# Tuning a nanobody against a DUF4160 protein

The target, a DUF4160 domain-containing protein from Desulfovibrionaceae: MGTIKRFGKVRLAVFGGEHGRAHFHLAGPGFQCSLDLETLEMLASDAPPAVLRQVREWARANHDVIMAAWEEWNE

The starting nanobody: QVQLVESGGGVVQPGRSLRLSCAASGSTSGVLVMGWYRQAPGKQRELVASISIKNGRTNYADSVKGRFTISRDNSKNTMYLQMNSLKPEDTAVYYCYAFSRILVSANNREFYYYWGQGTQVTVSS

This is the structural model for those sequences.
């Protein structure tokens, strides 16, 4: 697991050995989920709406570093 | 740790050009992305341009596409931002950054941002 950004107690990370489309994971108090990197749509589980809004805004602006981390771990 | 030193900022008239440089030193083998953010007074810091170290993939903010070009020297560890056709809205402090892996263990890595001190670019008539 490679942590890219923290939003308070919420972590945005990429995992190694993953298959399929580039995606990232969120983990916070009482929740875990994953989002597609290109569409930012939730692939699994759920997260608080305010967290998703904040994360999606950041991920849109920082697609390059999330993609670079994905490539480091999964290529 | 990575140290970043920017240079090339200044005051210029609209329509002119500037070239910013960012020299990286220290533990640079883990650097994955280098690039530039800018922050104008009263605004949030915004991404301007970035370049992937591994494959050269570049990314630009829409407001600078076609006017700004990010590049790296063949000797690596130095990055440039060529800023052409400058406009008053390009006025900001420009910060070089590096996004780097930090190995914590064989199965756990952290990523970290390194920032330069910033260089002022002012475009006024």
């Amino acid at each position: 697991m490679g942590t890219i950004k923290r939003f308070g107690k919420v972590r945005l990370a990429v995992f190694g050995g993953e298959h399929g489309r580039a995606h990232f994971h969120l983990a916070g108090p009482g929740f875990q989920c994953s989002l597609d990197l290109e569409t930012l749509e939730m692939l699994a589980s759920d997260a608080p709406p305010a967290v998703l809004r904040q994360v999606r805004e950041w991920a849109r602006a920082n697609h390059d570093v999330i993609m670079a981390a994905w490539e480091e771990w999964n290529e | 740790q990575v140290q970043l030193v920017e240079s090339g900022g200044g005051v210029v008239q609209p329509g002119r050009s500037l070239r910013l440089s960012c020299a990286a030193s220290g533990s640079t083998s883990g650097v994955l992305v280098m690039g530039w953010y800018r922050q104008a007074p009263g605004k949030q810091r915004e991404l301007v341009a970035s370049i992937s170290i591994k494959n050269g993939r570049t990314n630009y903010a829409d407001s600078v596409k076609g006017r700004f070009t990010i590049s790296r020297d063949n000797s690596k560890n130095t990055m440039y931002l060529q800023m052409n056709s400058l406009k008053p809205e390009d006025t900001a402090v420009y910060y070089c950054y590096a996004f780097s892996r930090i190995l914590v263990s064989a199965n756990n890595r952290e990523f970290y941002y390194y920032w330069g001190q910033g260089t002022q670019v002012t475009v006024s008539s």

The site combines the target's N-terminal strand, M1 to R6, with a helical surface spanning E57 to W73. Target I4, V65, A68, A69 and W73 offer nonpolar surface, alongside acidic D64, E71 and E72.

All structures and outcomes here are computed, and none is measured. Numbering is sequential along each chain, without an antibody scheme. Residues belong to the binder unless identified as the target's, and the baseline is the best design so far.

## Trial 1

Q: What does N108D + Y113I do in CDR3?

A: Computed binding holds level, so the baseline stays. Position 108 only grazes the target either way. I113 loses the tyrosine's packing against target V65, perhaps offset by new contacts elsewhere, including a hydrogen bond from framework Y37 to the target's A61 backbone.

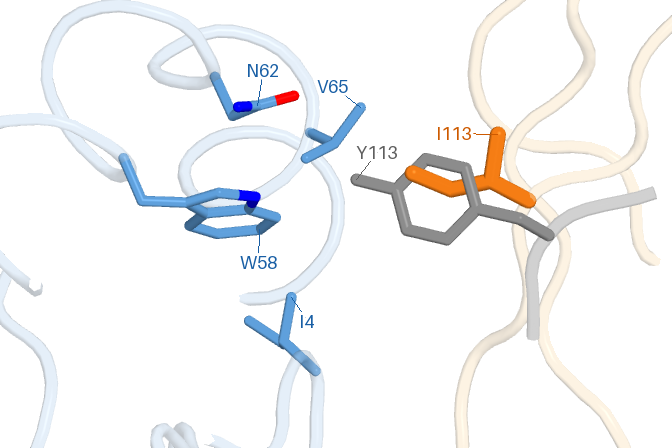
Y113I near target W58, N62 and V65, with the old side chain gray, the new one orange and target residues blue. Only one of the repeated predictions is pictured each time, with dashes for its possible hydrogen bonds; some don't hold up in repeat predictions, and the text doesn't count them.

## Trial 2

Q: How does N55V + F99A fare?

A: It is predicted to impair binding and is dropped. V55 in CDR2 gains contact with target E71, but in CDR3, alanine cannot cover target I4, V65 and A69 as F99 does, and the binder shifts. Uncovering this hydrophobic patch is a plausible cause, though neither change is tested alone.

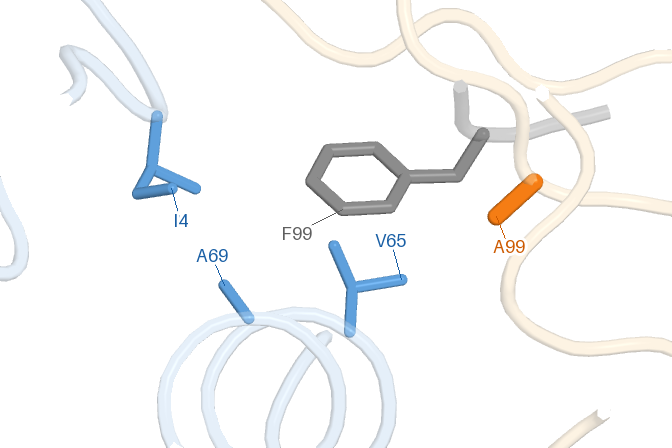
F99A beside target I4, V65 and A69.

## Trial 3

Q: What follows from L32G + R101Y?

A: Computed binding goes down, and the baseline stands. In the baseline, CDR1's L32 rests against target A68 and E72, while CDR3's R101 forms a salt bridge with that glutamate. The variant gives up both the leucine's bulk and the charge, but cannot be placed reliably, so its contacts are unknown.

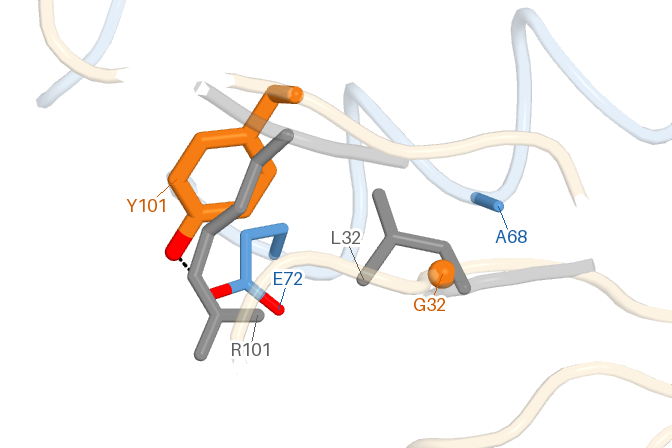
L32G + R101Y with target A68 and E72.

## Trial 4

Q: What is the effect of N107S + E110S?

A: Predicted binding is much the same, and neither change is kept. Position 107 loses faint contact with target M1 and W73, while S110 hydrogen-bonds to the target's T3 backbone. F99 also slips off target A69, so gains and losses may cancel.

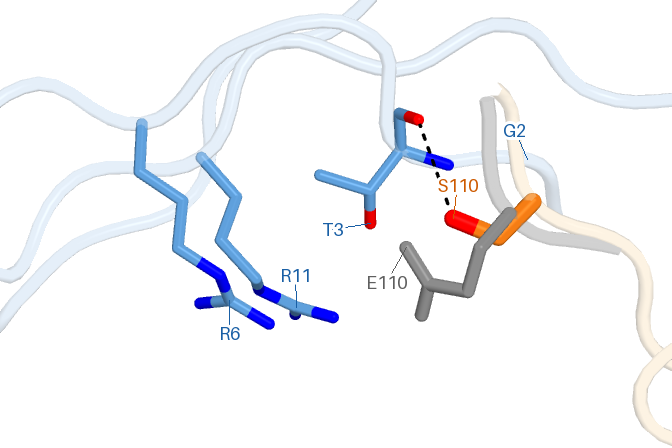
E110S near target G2, T3 and R6.

## Trial 5

Q: How does F111Y + Y113I compare with the baseline?

A: Computed binding goes up, making this the baseline. Y111 keeps the ring's contact with target G2, I4 and A69, adds hydrogen bonds to target E72 and W73, and pairs backbones with target T3. I113 leaves target V65. Since Y113I was part of a neutral pair in trial 1, the added hydroxyl seems the likelier contributor.

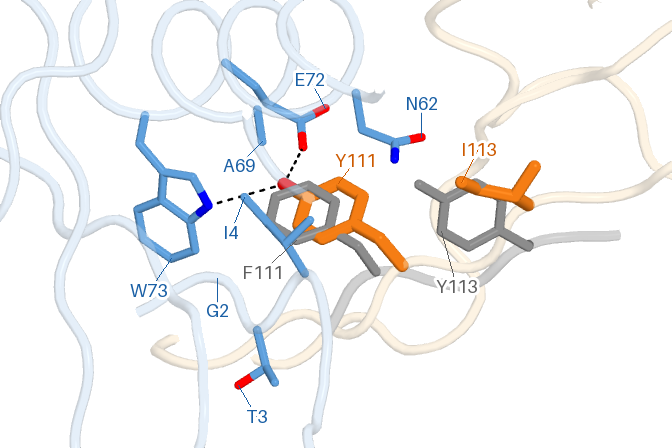
F111Y + Y113I among target T3, I4, N62, E72 and W73.

## Trial 6

Q: What happens with S52I + N108G?

A: The pair is predicted to impair binding and is set aside. Before and after, position 52 merely brushes target E71, as position 108 does target M1 and W73. The contacts do not explain the decline.

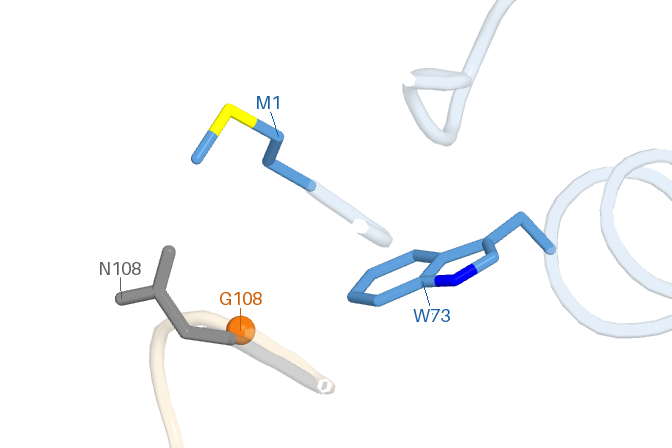
N108G beside target M1 and W73.

## Trial 7

Q: Where does L32P + N108R + Y111P lead?

A: Computed binding goes down sharply, so the baseline stays. No dependable binding arrangement emerges. Proline lacks Y111's aromatic ring and backbone NH, which could disrupt pairing with the target strand, but the other changes may share the blame.

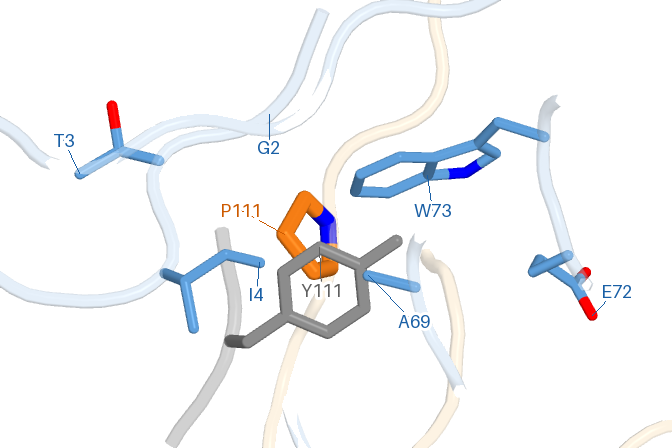
Y111P with target T3, I4, E72 and W73.

## Trial 8

Q: What does N55L + E110F do?

A: Computed binding goes down, and both are discarded. Position 55 remains marginal to target E71. F110 still lies against target T3 but loses the glutamate's salt bridge to target R6, suggesting that charge serves better than bulk here.

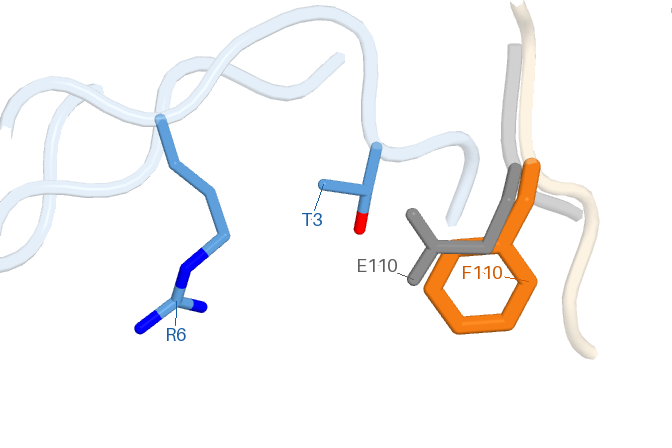
E110F next to target T3 and R6.

## Trial 9

Q: How does K54R + N107G fare?

A: It is predicted to improve binding, and both changes enter the baseline. In CDR2, K54 only skims target E71 and E75, whereas R54 forms salt bridges with them, perhaps through its broader charged group. G107 retains the backbone hydrogen bond to target M1, although its flexibility could also contribute.

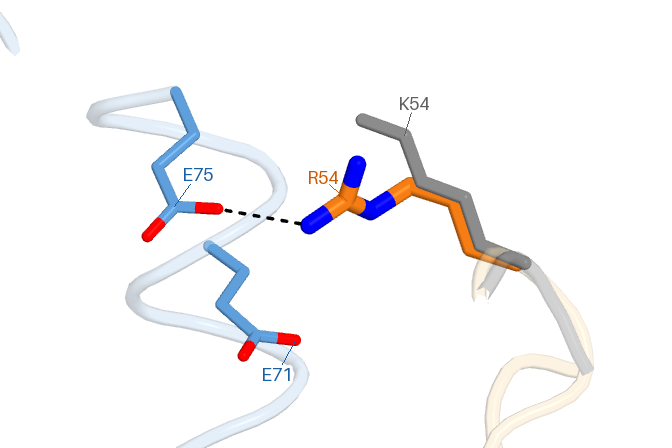
K54R with target E71 and E75.

## Trial 10

Q: What comes of G107S + N108I + R109I?

A: Computed binding hardly moves, and the baseline is retained. S107 loses the backbone bond to target M1, and position 108 stays peripheral. I109 gives up the salt bridge to target E72 but preserves backbone bonds to target M1 and T3 and contact with target W73. Those may matter more than its charge.

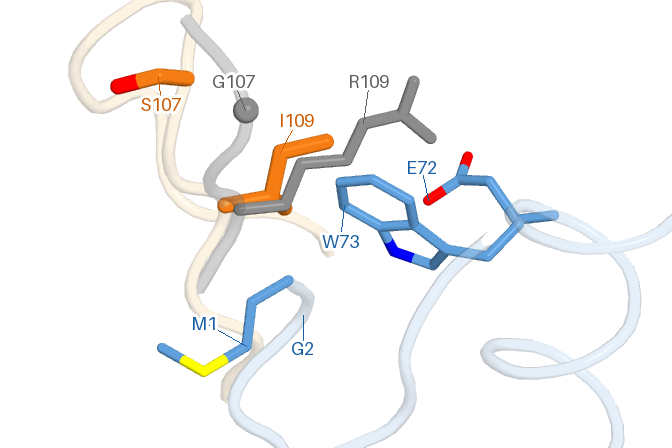
G107S + R109I near target M1, E72 and W73.

## Trial 11

Q: What is the effect of S50F + I113N?

A: The pair is predicted to impair binding severely and is rejected. F50 in CDR2 still meets target D64 but lacks serine's hydrogen bond to it. N113 has no lasting contact, and Y37 loses its bonds to target A61 and N62. A bulky ring may crowd this region, though the effects are not separated.

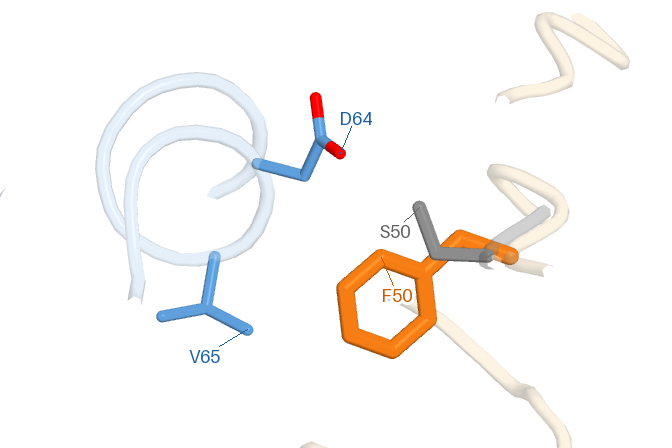
S50F beside target D64 and V65.

## Trial 12

Q: What happens with T58I + S105G?

A: Predicted binding is essentially unchanged, so neither is adopted. Neither position engages the target consistently before or after, which probably explains the indifference.

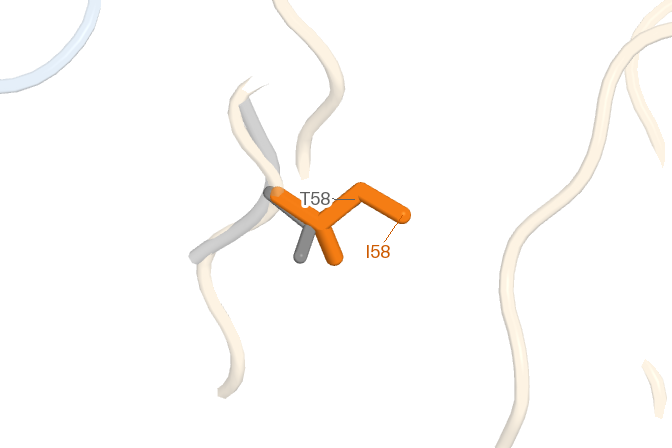
T58I, with no target residue near enough to draw.

## Trial 13

Q: How does S50T + N108Y + Y111F compare?

A: Computed binding goes down steeply, leaving the baseline in place. T50 keeps its hydrogen bond to target D64 but loses the packing, and Y108 makes no stable contact. F111 forfeits the hydrogen bonds to target E72 and W73, while G107 and R109 lose their backbone bonds to the target strand. The tyrosine hydroxyl may help seat the loop, but it is not tested alone.

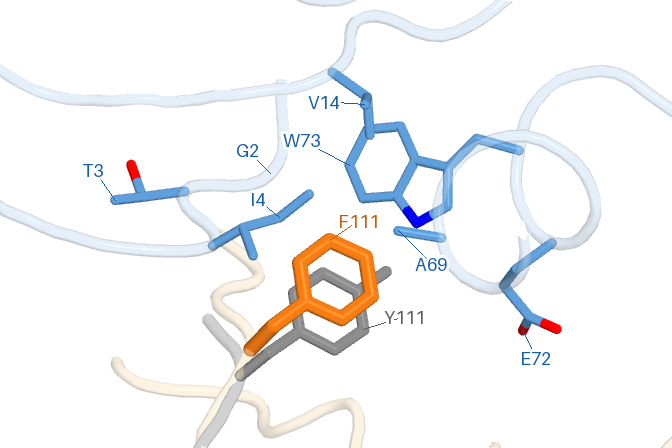
Y111F among target T3, I4, A69, E72 and W73.

## Trial 14

Q: What does L32Y + V33F do in CDR1?

A: It is predicted to impair binding greatly and is not kept. In the baseline, L32 contacts target A68 and E72, and V33 sits lightly by target D64, V65 and A68. Aromatic rings may be too large here, but the modelled complex is too uncertain to show it.

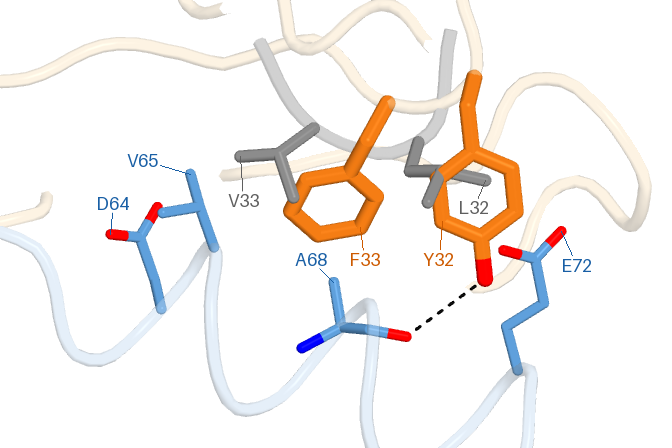
L32Y + V33F with target D64, V65, A68 and E72.

## Trial 15

Q: What follows from R54Y + I113E?

A: Computed binding goes down by a wide margin, and the baseline holds. Y54 loses the salt bridges to target E71 and E75, E113 scarcely reaches target N62, and Y37's hydrogen bonds disappear. Both changes make the binder more negative, which probably suits this acidic surface poorly.

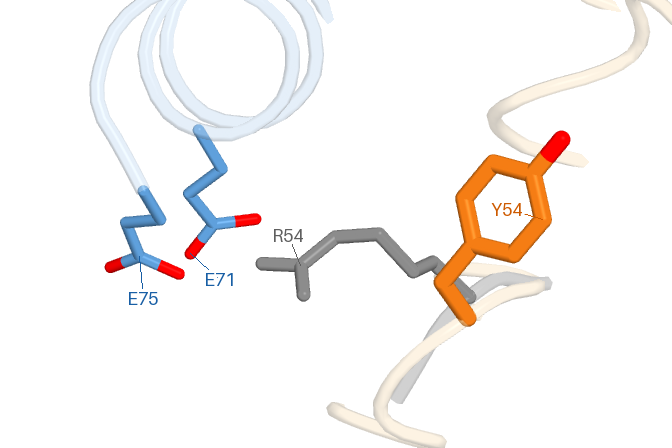
R54Y near target E71 and E75.

## Trial 16

Q: Where does G30N + V33Q + S52N lead?

A: Computed binding goes up, and all three join the baseline. Where valine hardly reached, Q33 lies against target D64 and A68 and hydrogen-bonds to the former's backbone. N30 stays clear of the target, N52 grazes target E71, and L47, Y97 and F99 gain packing. Glutamine's slender reach and polar tip offer a plausible explanation, though no trial isolates it.

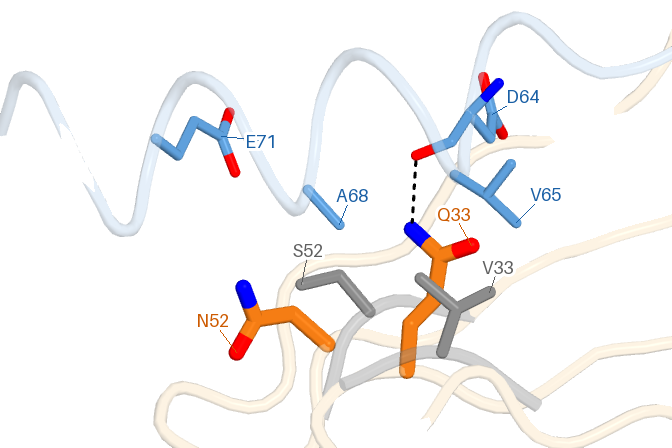
V33Q + S52N beside target D64, V65, A68 and E71.

## Trial 17

Q: What comes of R109Y + Y111M?

A: The pair is predicted to impair binding, so the baseline stays. Backbone pairing survives, but Y109 loses the salt bridge to target E72, and M111 loses the hydrogen bonds to target E72 and W73. Trial 10 tolerated losing that salt bridge, which points tentatively to position 111.

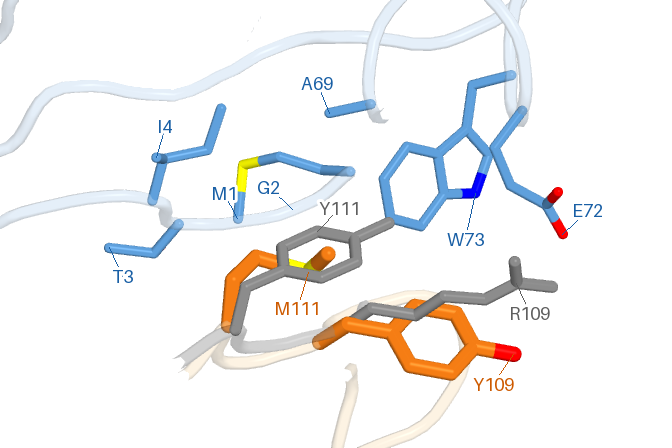
R109Y + Y111M with target M1, T3, E72 and W73.

## What this target wants

The best design comes from trial 16 and carries G30N + V33Q + S52N + K54R + N107G + F111Y + Y113I. Its computed binding is far above the starting nanobody's, and its interface is predicted with confidence.

Final sequence: QVQLVESGGGVVQPGRSLRLSCAASGSTSNVLQMGWYRQAPGKQRELVASINIRNGRTNYADSVKGRFTISRDNSKNTMYLQMNSLKPEDTAVYYCYAFSRILVSAGNREYYIYWGQGTQVTVSS

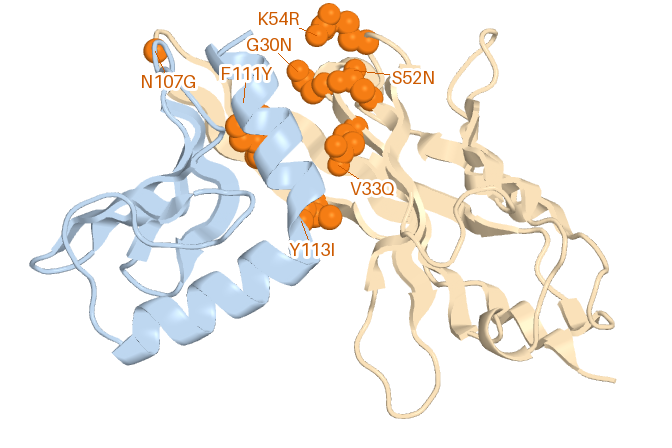
The final complex, with the target pale blue, the binder pale orange and side chains that differ from the start as orange spheres.

The predictions favor a CDR3 whose backbone pairs with target M1 and T3 through positions 107, 109 and 111. They favor a large hydrophobic side chain at 99 over target I4, V65 and A69, and tyrosine at 111 to combine packing with hydrogen bonds to target E72 and W73.

Around this core, they favor leucine at 32 against target A68, with slender, polar Q33 and small S50 beside target D64. Charges are best matched: R57 with target E71, R101 with target E72, and E110 with target R6. Arginine also appears preferable at 54, although its salt bridges are not among the final design's steady contacts.

The changes to avoid, each seen only in combination, are aromatic rings at 32, 33 or 50, proline at 32 or 111, loss of the F99 ring or Y111 hydroxyl, and a more negative surface facing the target's acidic helix.